Scientist: The target is the delta subunit of a bacterial 2-oxoglutarate ferredoxin oxidoreductase, or possibly one domain of it, and the binder is a nanobody.

Target sequence: MEVEMVRGRIIVDTERCKGCGLCVAFCPKGVVQLADAFNAAGHHPAQLRDPEGICTGCTICALVCPEAAITVYRTFSIKTAVAGGVCAGSAS

Starting nanobody: QVQLVESGGGLVQAGGSLRLSCAASGFTSSINVHHWYRQAPGKEREWVAAILSIGGRTHYADSVKGRFTISRDNAKNTVYLQMNSLKPEDTAVYYCNVAIEDEYGYPTRYWGQGTQVTVSA

Backbone model:
Amino acid sequence: MEVEMVRGRIIVDTERCKGCGLCVAFCPKGVVQLADAFNAAGHHPAQLRDPEGICTGCTICALVCPEAAITVYRTFSIKTAVAGGVCAGSAS
Amino acid sequence: QVQLVESGGGLVQAGGSLRLSCAASGFTSSINVHHWYRQAPGKEREWVAAILSIGGRTHYADSVKGRFTISRDNAKNTVYLQMNSLKPEDTAVYYCNVAIEDEYGYPTRYWGQGTQVTVSA
């Protein structure tokens, strides 16, 4: 059957983040880094840097975050590639 | 239901050691992160250490690095915190926490009730 593509991305609560670096260290794809800018509390918050779209939405960064500052989003599309079959539309 | 039960706390002299245990039950996720936090009287809760279920990767707060070791026994579904070279400033209630992914992909966190560690000078 059709392969479903899953892309992940994250939103970091930049003011809640204390810049501990756990999400950077634990990201299996290496797409999380600390920002150069400071938040109001004087920390470098985490950010996604994923220009090639390799984040899978595995949630490890959210699970390791001591401040629970990371929200993970997944988007996926349902492809219709079965010859002669009924097609399913995209999901968002 | 998810349950976390800490044990192993107590009174110890400075320089001594304790091993905390966190027995977990009530979840089936193979991917989870166990944390230890601590809270001293009158202070904000402080993160101490974390261990990822797959691969056993660990990380520590600078204040405990080299003295504390987090580990996991998957057969018993139990996480340990070995605390060596204890100092009076390590005095706190220690909480274990597990972060797991729910069925919709959102992290959900569960807390134990805590175990007291007191380090006398």

Where is the site?

Colleague: It spans the target's helical residues Leu22, Ala25, Phe26, Ile60, Ala62, Leu63 and Val64, nearby loop residues including Thr59, Cys65, Pro66 and Ala68, and Arg74 on a strand. Numbering runs sequentially along each chain, with no antibody scheme. Every structure and binding outcome here is computed rather than measured.

Scientist: Is binding lost with Ala99Leu, in the nanobody's CDR3?

Colleague: Yes, predicted binding declines sharply. Ala99 rests against the target's Leu63, and with leucine the nanobody finds no reliable placement. There may be too little room for the larger side chain.

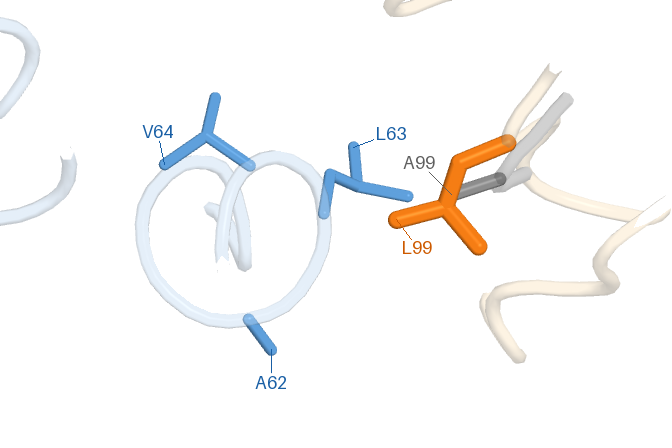
Ala99Leu near target Ala62, Leu63 and Val64, with the old side chain gray, the new one orange and target residues blue. Only one of the repeated predictions is pictured each time, with dashes for its possible hydrogen bonds; the text counts only contacts that most of the models share.

Scientist: Explain what Thr58Leu in CDR2 and Arg109Val in CDR3 do to binding.

Colleague: They impair it, in the prediction. Position 58 only grazes target Phe26 either way. Arg109 hydrogen-bonds to the target backbone at Ala62 and Cys65 and lies against Ala68, whereas valine holds no lasting contact. That loss is the likelier cause, even though the binder's His35 gains a bond to target Val64's backbone.

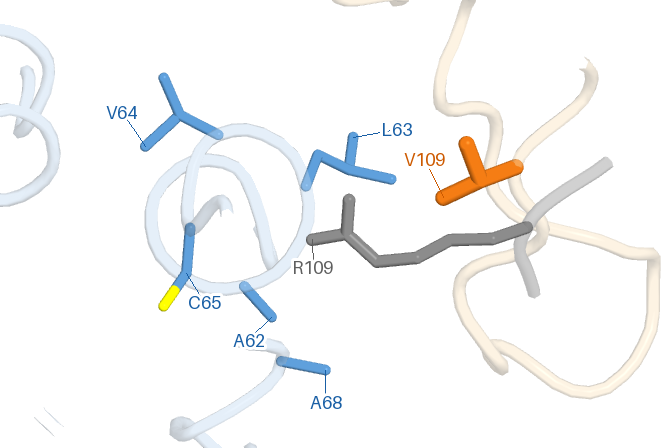
Arg109Val near target Ala62, Cys65 and Ala68.

Scientist: What's your verdict on His59Ser in CDR2: a help, a hindrance or neither?

Colleague: A predicted help, and this design becomes the current lead. Histidine touches target Leu22 and Phe26, while serine keeps only Phe26, and the binder's Glu101 loses contact with target Thr59. Those losses don't explain the gain.

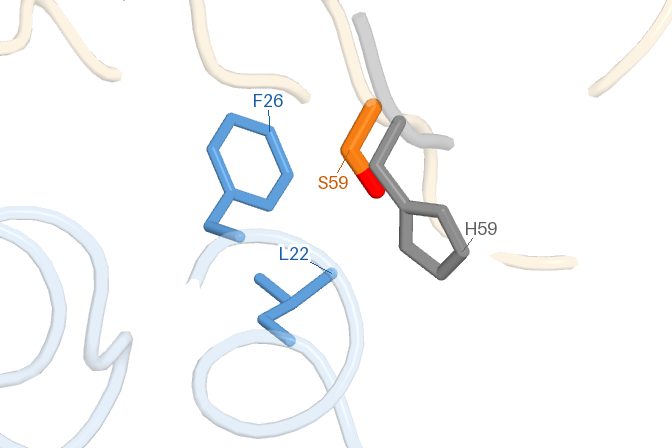
His59Ser beside target Leu22 and Phe26.

Scientist: Would a design with Ile100Leu and Gly105Arg, both in CDR3, outcompete the current lead?

Colleague: Yes, it's predicted to, and both carry forward. Position 100 just brushes target Leu63 either way. Where glycine hardly reaches the target, Arg105 lies against Arg74 and forms a backbone hydrogen bond with it. The binder's Glu101 also regains target Thr59, now with a hydrogen bond. These contacts may outweigh having positive charges close together, though neither substitution is tested alone.

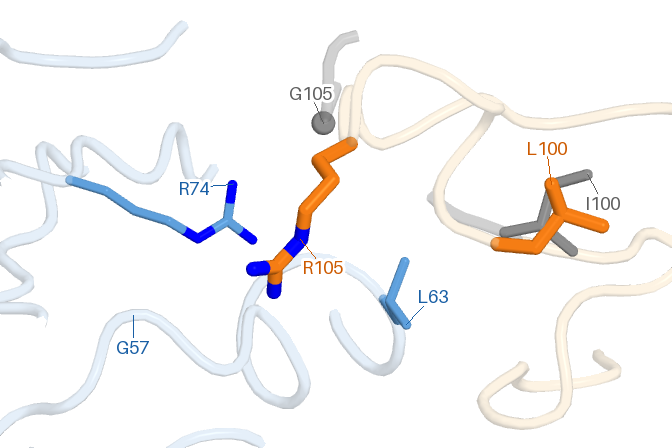
Gly105Arg and Ile100Leu with target Gly57, Leu63 and Arg74.

Scientist: I'm thinking about Asn32Phe and Val33Phe in CDR1, with Leu52Ile in CDR2. Worth it?

Colleague: Probably, yes. A gain in binding is predicted, making this the current lead. Val33 touches target Leu63 and Val64, and phenylalanine extends to Phe26 and Ile60 too, covering more hydrophobic surface. Position 32 goes from grazing target Leu63 to no stable contact, and position 52 stays against Phe26. Phe33 looks the likeliest contributor, but it isn't isolated.

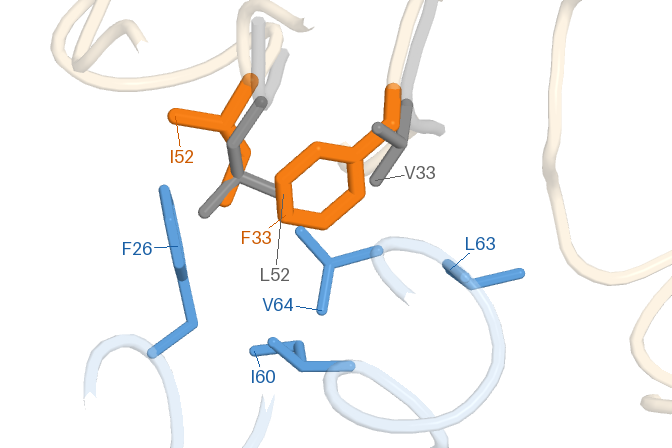
Val33Phe and Leu52Ile with target Phe26, Ile60, Leu63 and Val64.

Scientist: Is binding lost with His35Trp in CDR1?

Colleague: Yes, the predicted decline is large. His35 hydrogen-bonds to the backbone of target Leu63 and sits against Val64. With tryptophan no convincing complex emerges, suggesting that the larger ring doesn't fit.

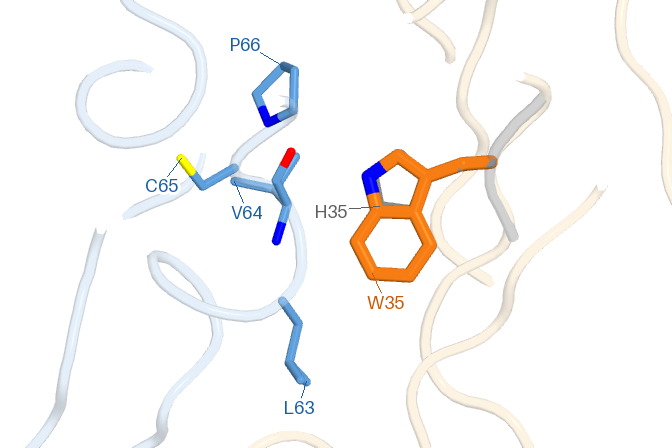
His35Trp laid onto the earlier design's pose, near target Leu63, Val64, Cys65 and Pro66.

Scientist: What do Ile52Leu and Arg57Pro, both in CDR2, do to binding?

Colleague: They're expected to impair it. Both positions still touch target Phe26, but proline gives up Arg57's packing against target Ala25 and its hydrogen bond to that backbone. Proline has no hydrogen to donate and restricts the loop, so it's the stronger suspect.

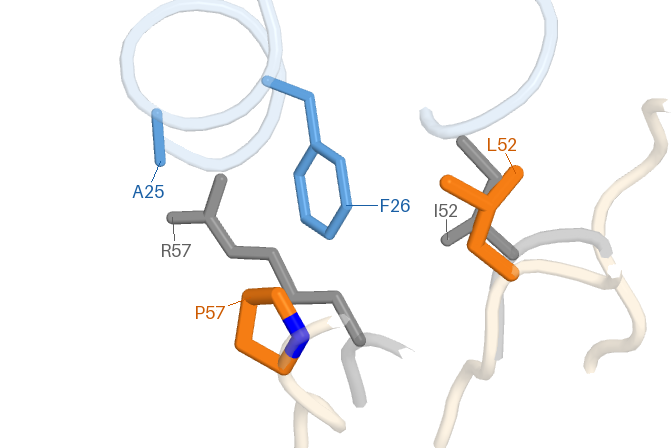
Arg57Pro and Ile52Leu beside target Ala25 and Phe26.

Scientist: How do you judge reverting with Phe33Val and Leu100Ile?

Colleague: A hindrance, by the prediction. Valine keeps target Leu63 and Val64 but can't reach Phe26 or Ile60. Position 100 remains marginal, so the result supports a role for the ring at 33.

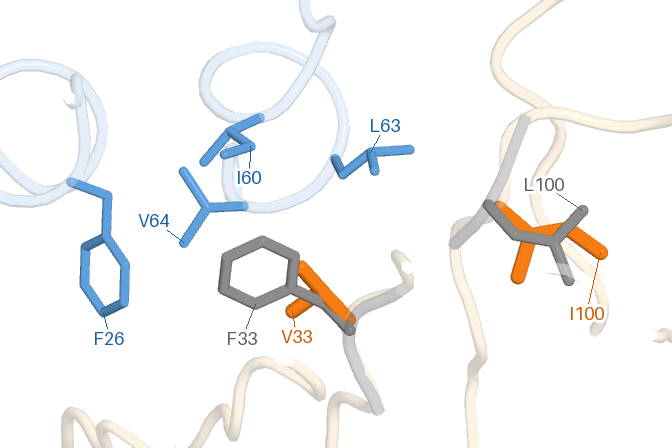
Phe33Val and Leu100Ile with target Phe26, Ile60, Leu63 and Val64.

Scientist: Would a design with Phe33Val, Ser59His and Arg105Gly outcompete the current lead?

Colleague: No, it's predicted to lose. Val33 again misses target Phe26 and Ile60. Gly105 keeps the backbone bond to target Arg74 but not the packing, and the binder's Arg57 stops packing against Ala25. Ser59 touches target Leu22 in the current lead, and histidine adds Phe26, evidently without making up the difference.

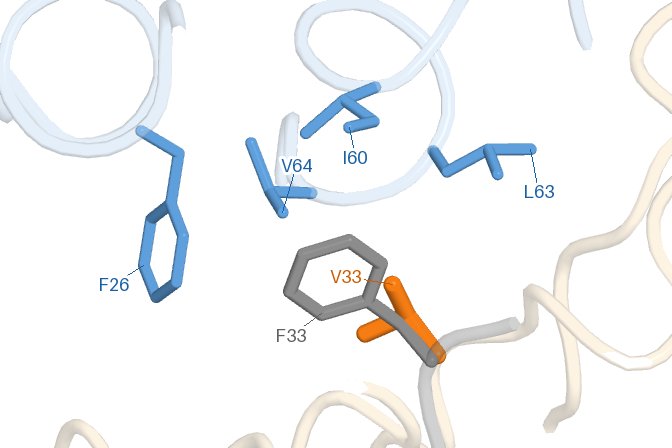
Phe33Val with target Phe26, Ile60, Leu63 and Val64.

Scientist: Is Phe33Val with His35Tyr worth it?

Colleague: Probably not; binding is predicted to fall steeply. Tyr35 keeps histidine's contacts, adds hydrogen bonds to the target backbone at Val64 and Cys65, and touches Pro66. But Val33 covers less surface, the binder's Arg57 loses its packing on target Ala25, and Arg109 loses a bond to Leu63's backbone that it makes in the current lead. The earlier reversions to Val33 cost less, so tyrosine's bulk may be a problem despite its extra bonds.

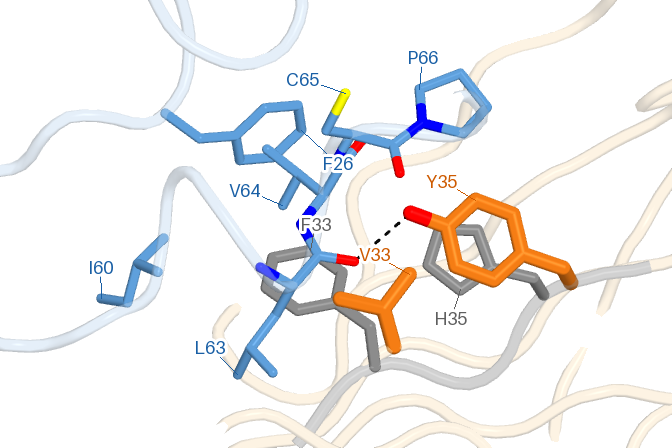
His35Tyr and Phe33Val with target Phe26, Ile60, Leu63, Val64, Cys65 and Pro66.

Scientist: Is binding lost with Ile52Leu, Arg57Pro and Arg105Gly?

Colleague: Yes, modelled binding declines. Leu52 drifts off target Phe26, Pro57 loses Ala25, and Gly105 only skims Thr59 and Arg74, without the backbone bond. The first two substitutions already do poorly together, so glycine's share is unclear.

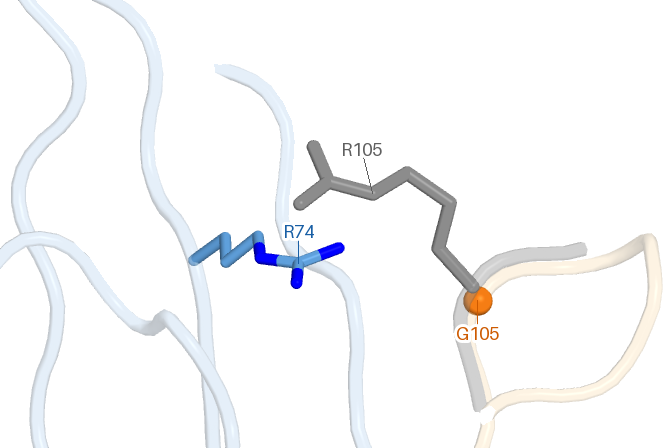
Arg105Gly beside target Arg74.

Scientist: Explain what Arg109Lys does.

Colleague: It impairs predicted binding. Lysine keeps the hydrogen bonds to the target backbone at Leu63 and Cys65, and the contact with Ala68, but misses Ala62. The binder's Ser59 also leaves target Leu22. Charge alone seems insufficient: arginine's broad guanidinium group can probably bridge more backbone carbonyls than lysine's amine.

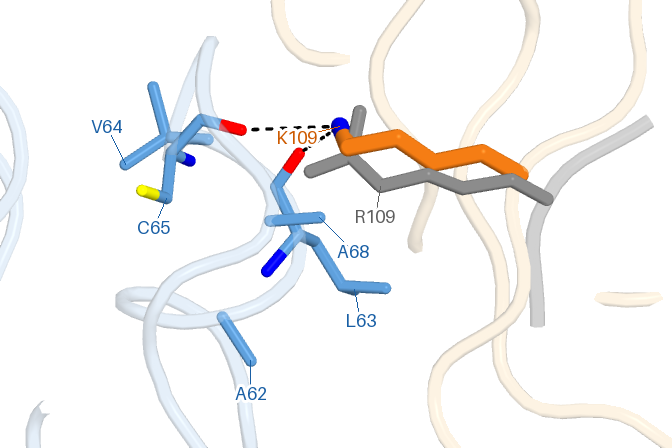
Arg109Lys near target Ala62, Leu63, Cys65 and Ala68.

Scientist: Your verdict on Phe33Lys, Ala99Leu and Arg109Lys together?

Colleague: A large predicted hindrance. No dependable pose is found, so the new contacts are unknown. Lysine at 33 would bring charge to the hydrophobic patch that phenylalanine covers, but the other two substitutions each do harm alone, so its effect can't be separated.

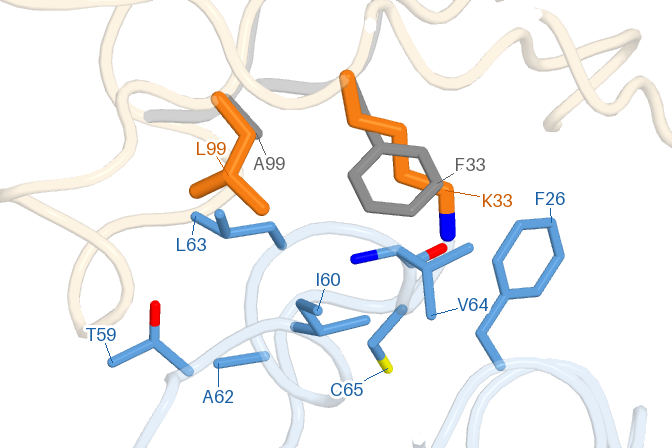
Phe33Lys and Ala99Leu laid onto the earlier design's pose, near target Phe26, Ile60, Leu63 and Val64.

Scientist: Would Ile31Val, in CDR1, outcompete the current lead?

Colleague: Plausibly not; they look evenly matched in the prediction, so the current lead stays. Both side chains only brush target Ile60 and Leu63, and trimming a carbon at the rim seems to matter little.

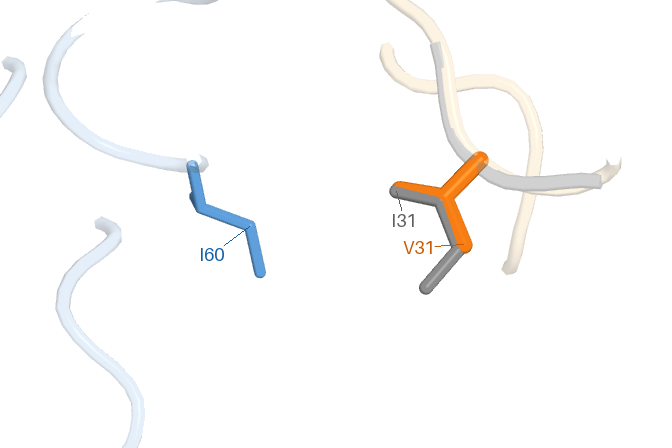
Ile31Val near target Ile60.

Scientist: I'm considering Phe33Val and Arg57Asn, with Pro107Phe in CDR3. Worth it?

Colleague: Probably not; a large fall in binding is predicted. Phe107 keeps proline's contacts with target Thr59 and Ala62 and adds Val72 and Gly89, but the nanobody shifts. Its Glu101 loses target Thr59, and its Arg105 loses the bond to Arg74. Val33 also gives up target Phe26 and Ile60, and Asn57 gives up Ala25. The new ring may displace CDR3, though any of these substitutions could contribute.

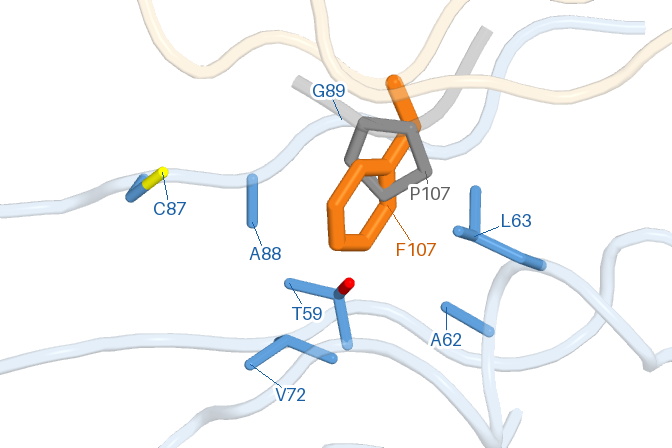
Pro107Phe with target Thr59, Ala62, Val72 and Gly89.

Scientist: Is binding lost with Phe33Tyr, Arg57Gly and Ser59Asp?

Colleague: Yes, predicted binding drops heavily, with no trustworthy pose. Tyrosine would add a hydroxyl at the hydrophobic patch, glycine removes the side chain that reaches target Ala25, and aspartate would put a charge near target Leu22. Each is a possible cause.

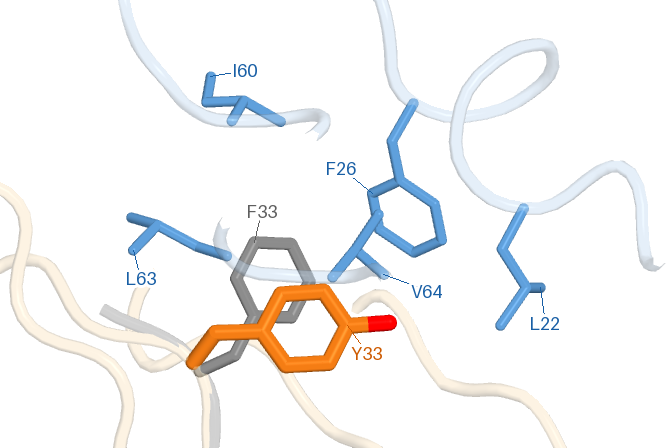
Phe33Tyr laid onto the earlier design's pose, near target Phe26, Ile60, Leu63 and Val64.

Scientist: What does Ala99Thr do?

Colleague: It's expected to impair binding. Threonine still touches target Leu63, and the binder's Pro107 now does too, but Arg109 loses its bond to that residue's backbone and Ser59 loses target Leu22. Even a modest enlargement seems to disturb the fit, though less than leucine does.

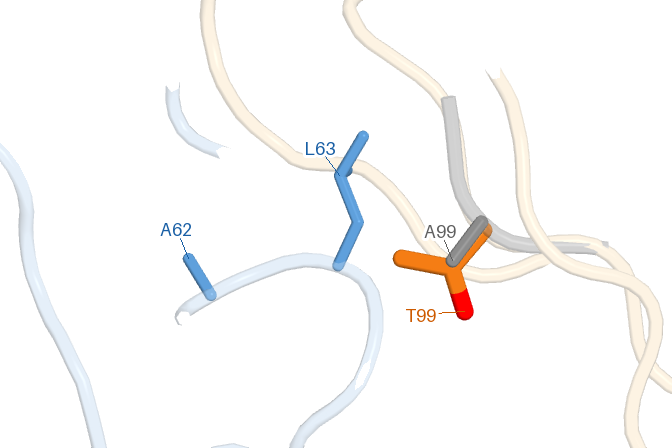
Ala99Thr beside target Ala62 and Leu63.

Scientist: And Ile52Trp with Ala99Ile: help, hindrance or neither?

Colleague: A severe hindrance, as modelled. Ile52 normally meets target Phe26 and Ala99 meets Leu63, but this design has no credible placement. That fits the apparent shortage of room at 99, and leaves tryptophan's own effect unresolved.

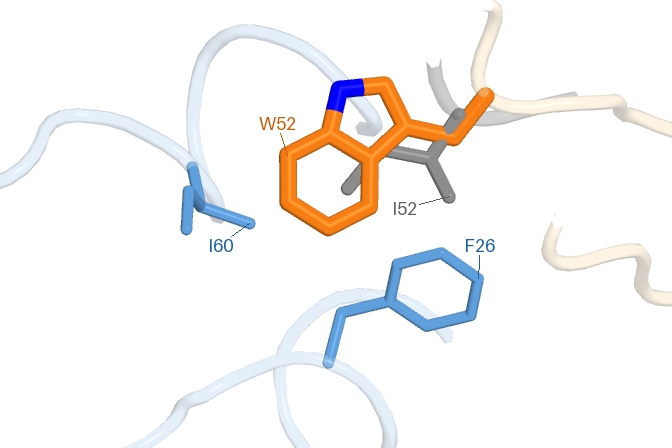
Ile52Trp near target Phe26 and Ile60.

Scientist: Which design is best overall?

Colleague: The current lead, carrying Asn32Phe, Val33Phe, Leu52Ile, His59Ser, Ile100Leu and Gly105Arg. It's predicted to bind far better than the starting nanobody, with a confidently modelled interface.

Final nanobody: QVQLVESGGGLVQAGGSLRLSCAASGFTSSIFFHHWYRQAPGKEREWVAAIISIGGRTSYADSVKGRFTISRDNAKNTVYLQMNSLKPEDTAVYYCNVALEDEYRYPTRYWGQGTQVTVSA

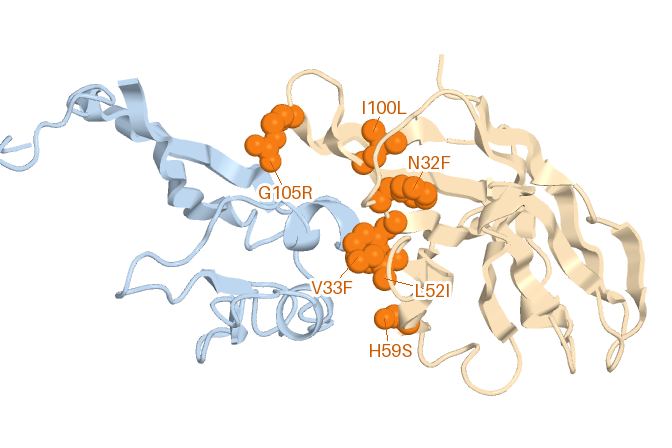
The whole final complex, with the target pale blue, the binder pale orange and side chains that differ from the start as orange spheres.

Scientist: So what does this target want from a binder?

Colleague: The predictions favor hydrophobic cover for its helices and hydrogen bonds to its exposed backbone. The binder's Phe33 spans target Phe26, Ile60, Leu63 and Val64, with Ile52 also against Phe26. His35 and the long arginines at 57 and 109 supply backbone bonds, while Glu101 bonds to target Thr59 and forms a salt bridge with Arg74, where the binder's Arg105 also packs. Framework Tyr37 and Trp47 meet target Pro66, though neither is varied.

The predictions also favor small residues in places: alanine at 99, and serine over histidine at 59. They argue against enlarging 99 or 35, replacing Arg109 even with lysine, and, less cleanly, shrinking Phe33 or removing Arg57. Extra contacts are no guarantee of better predicted binding, especially when established ones are lost.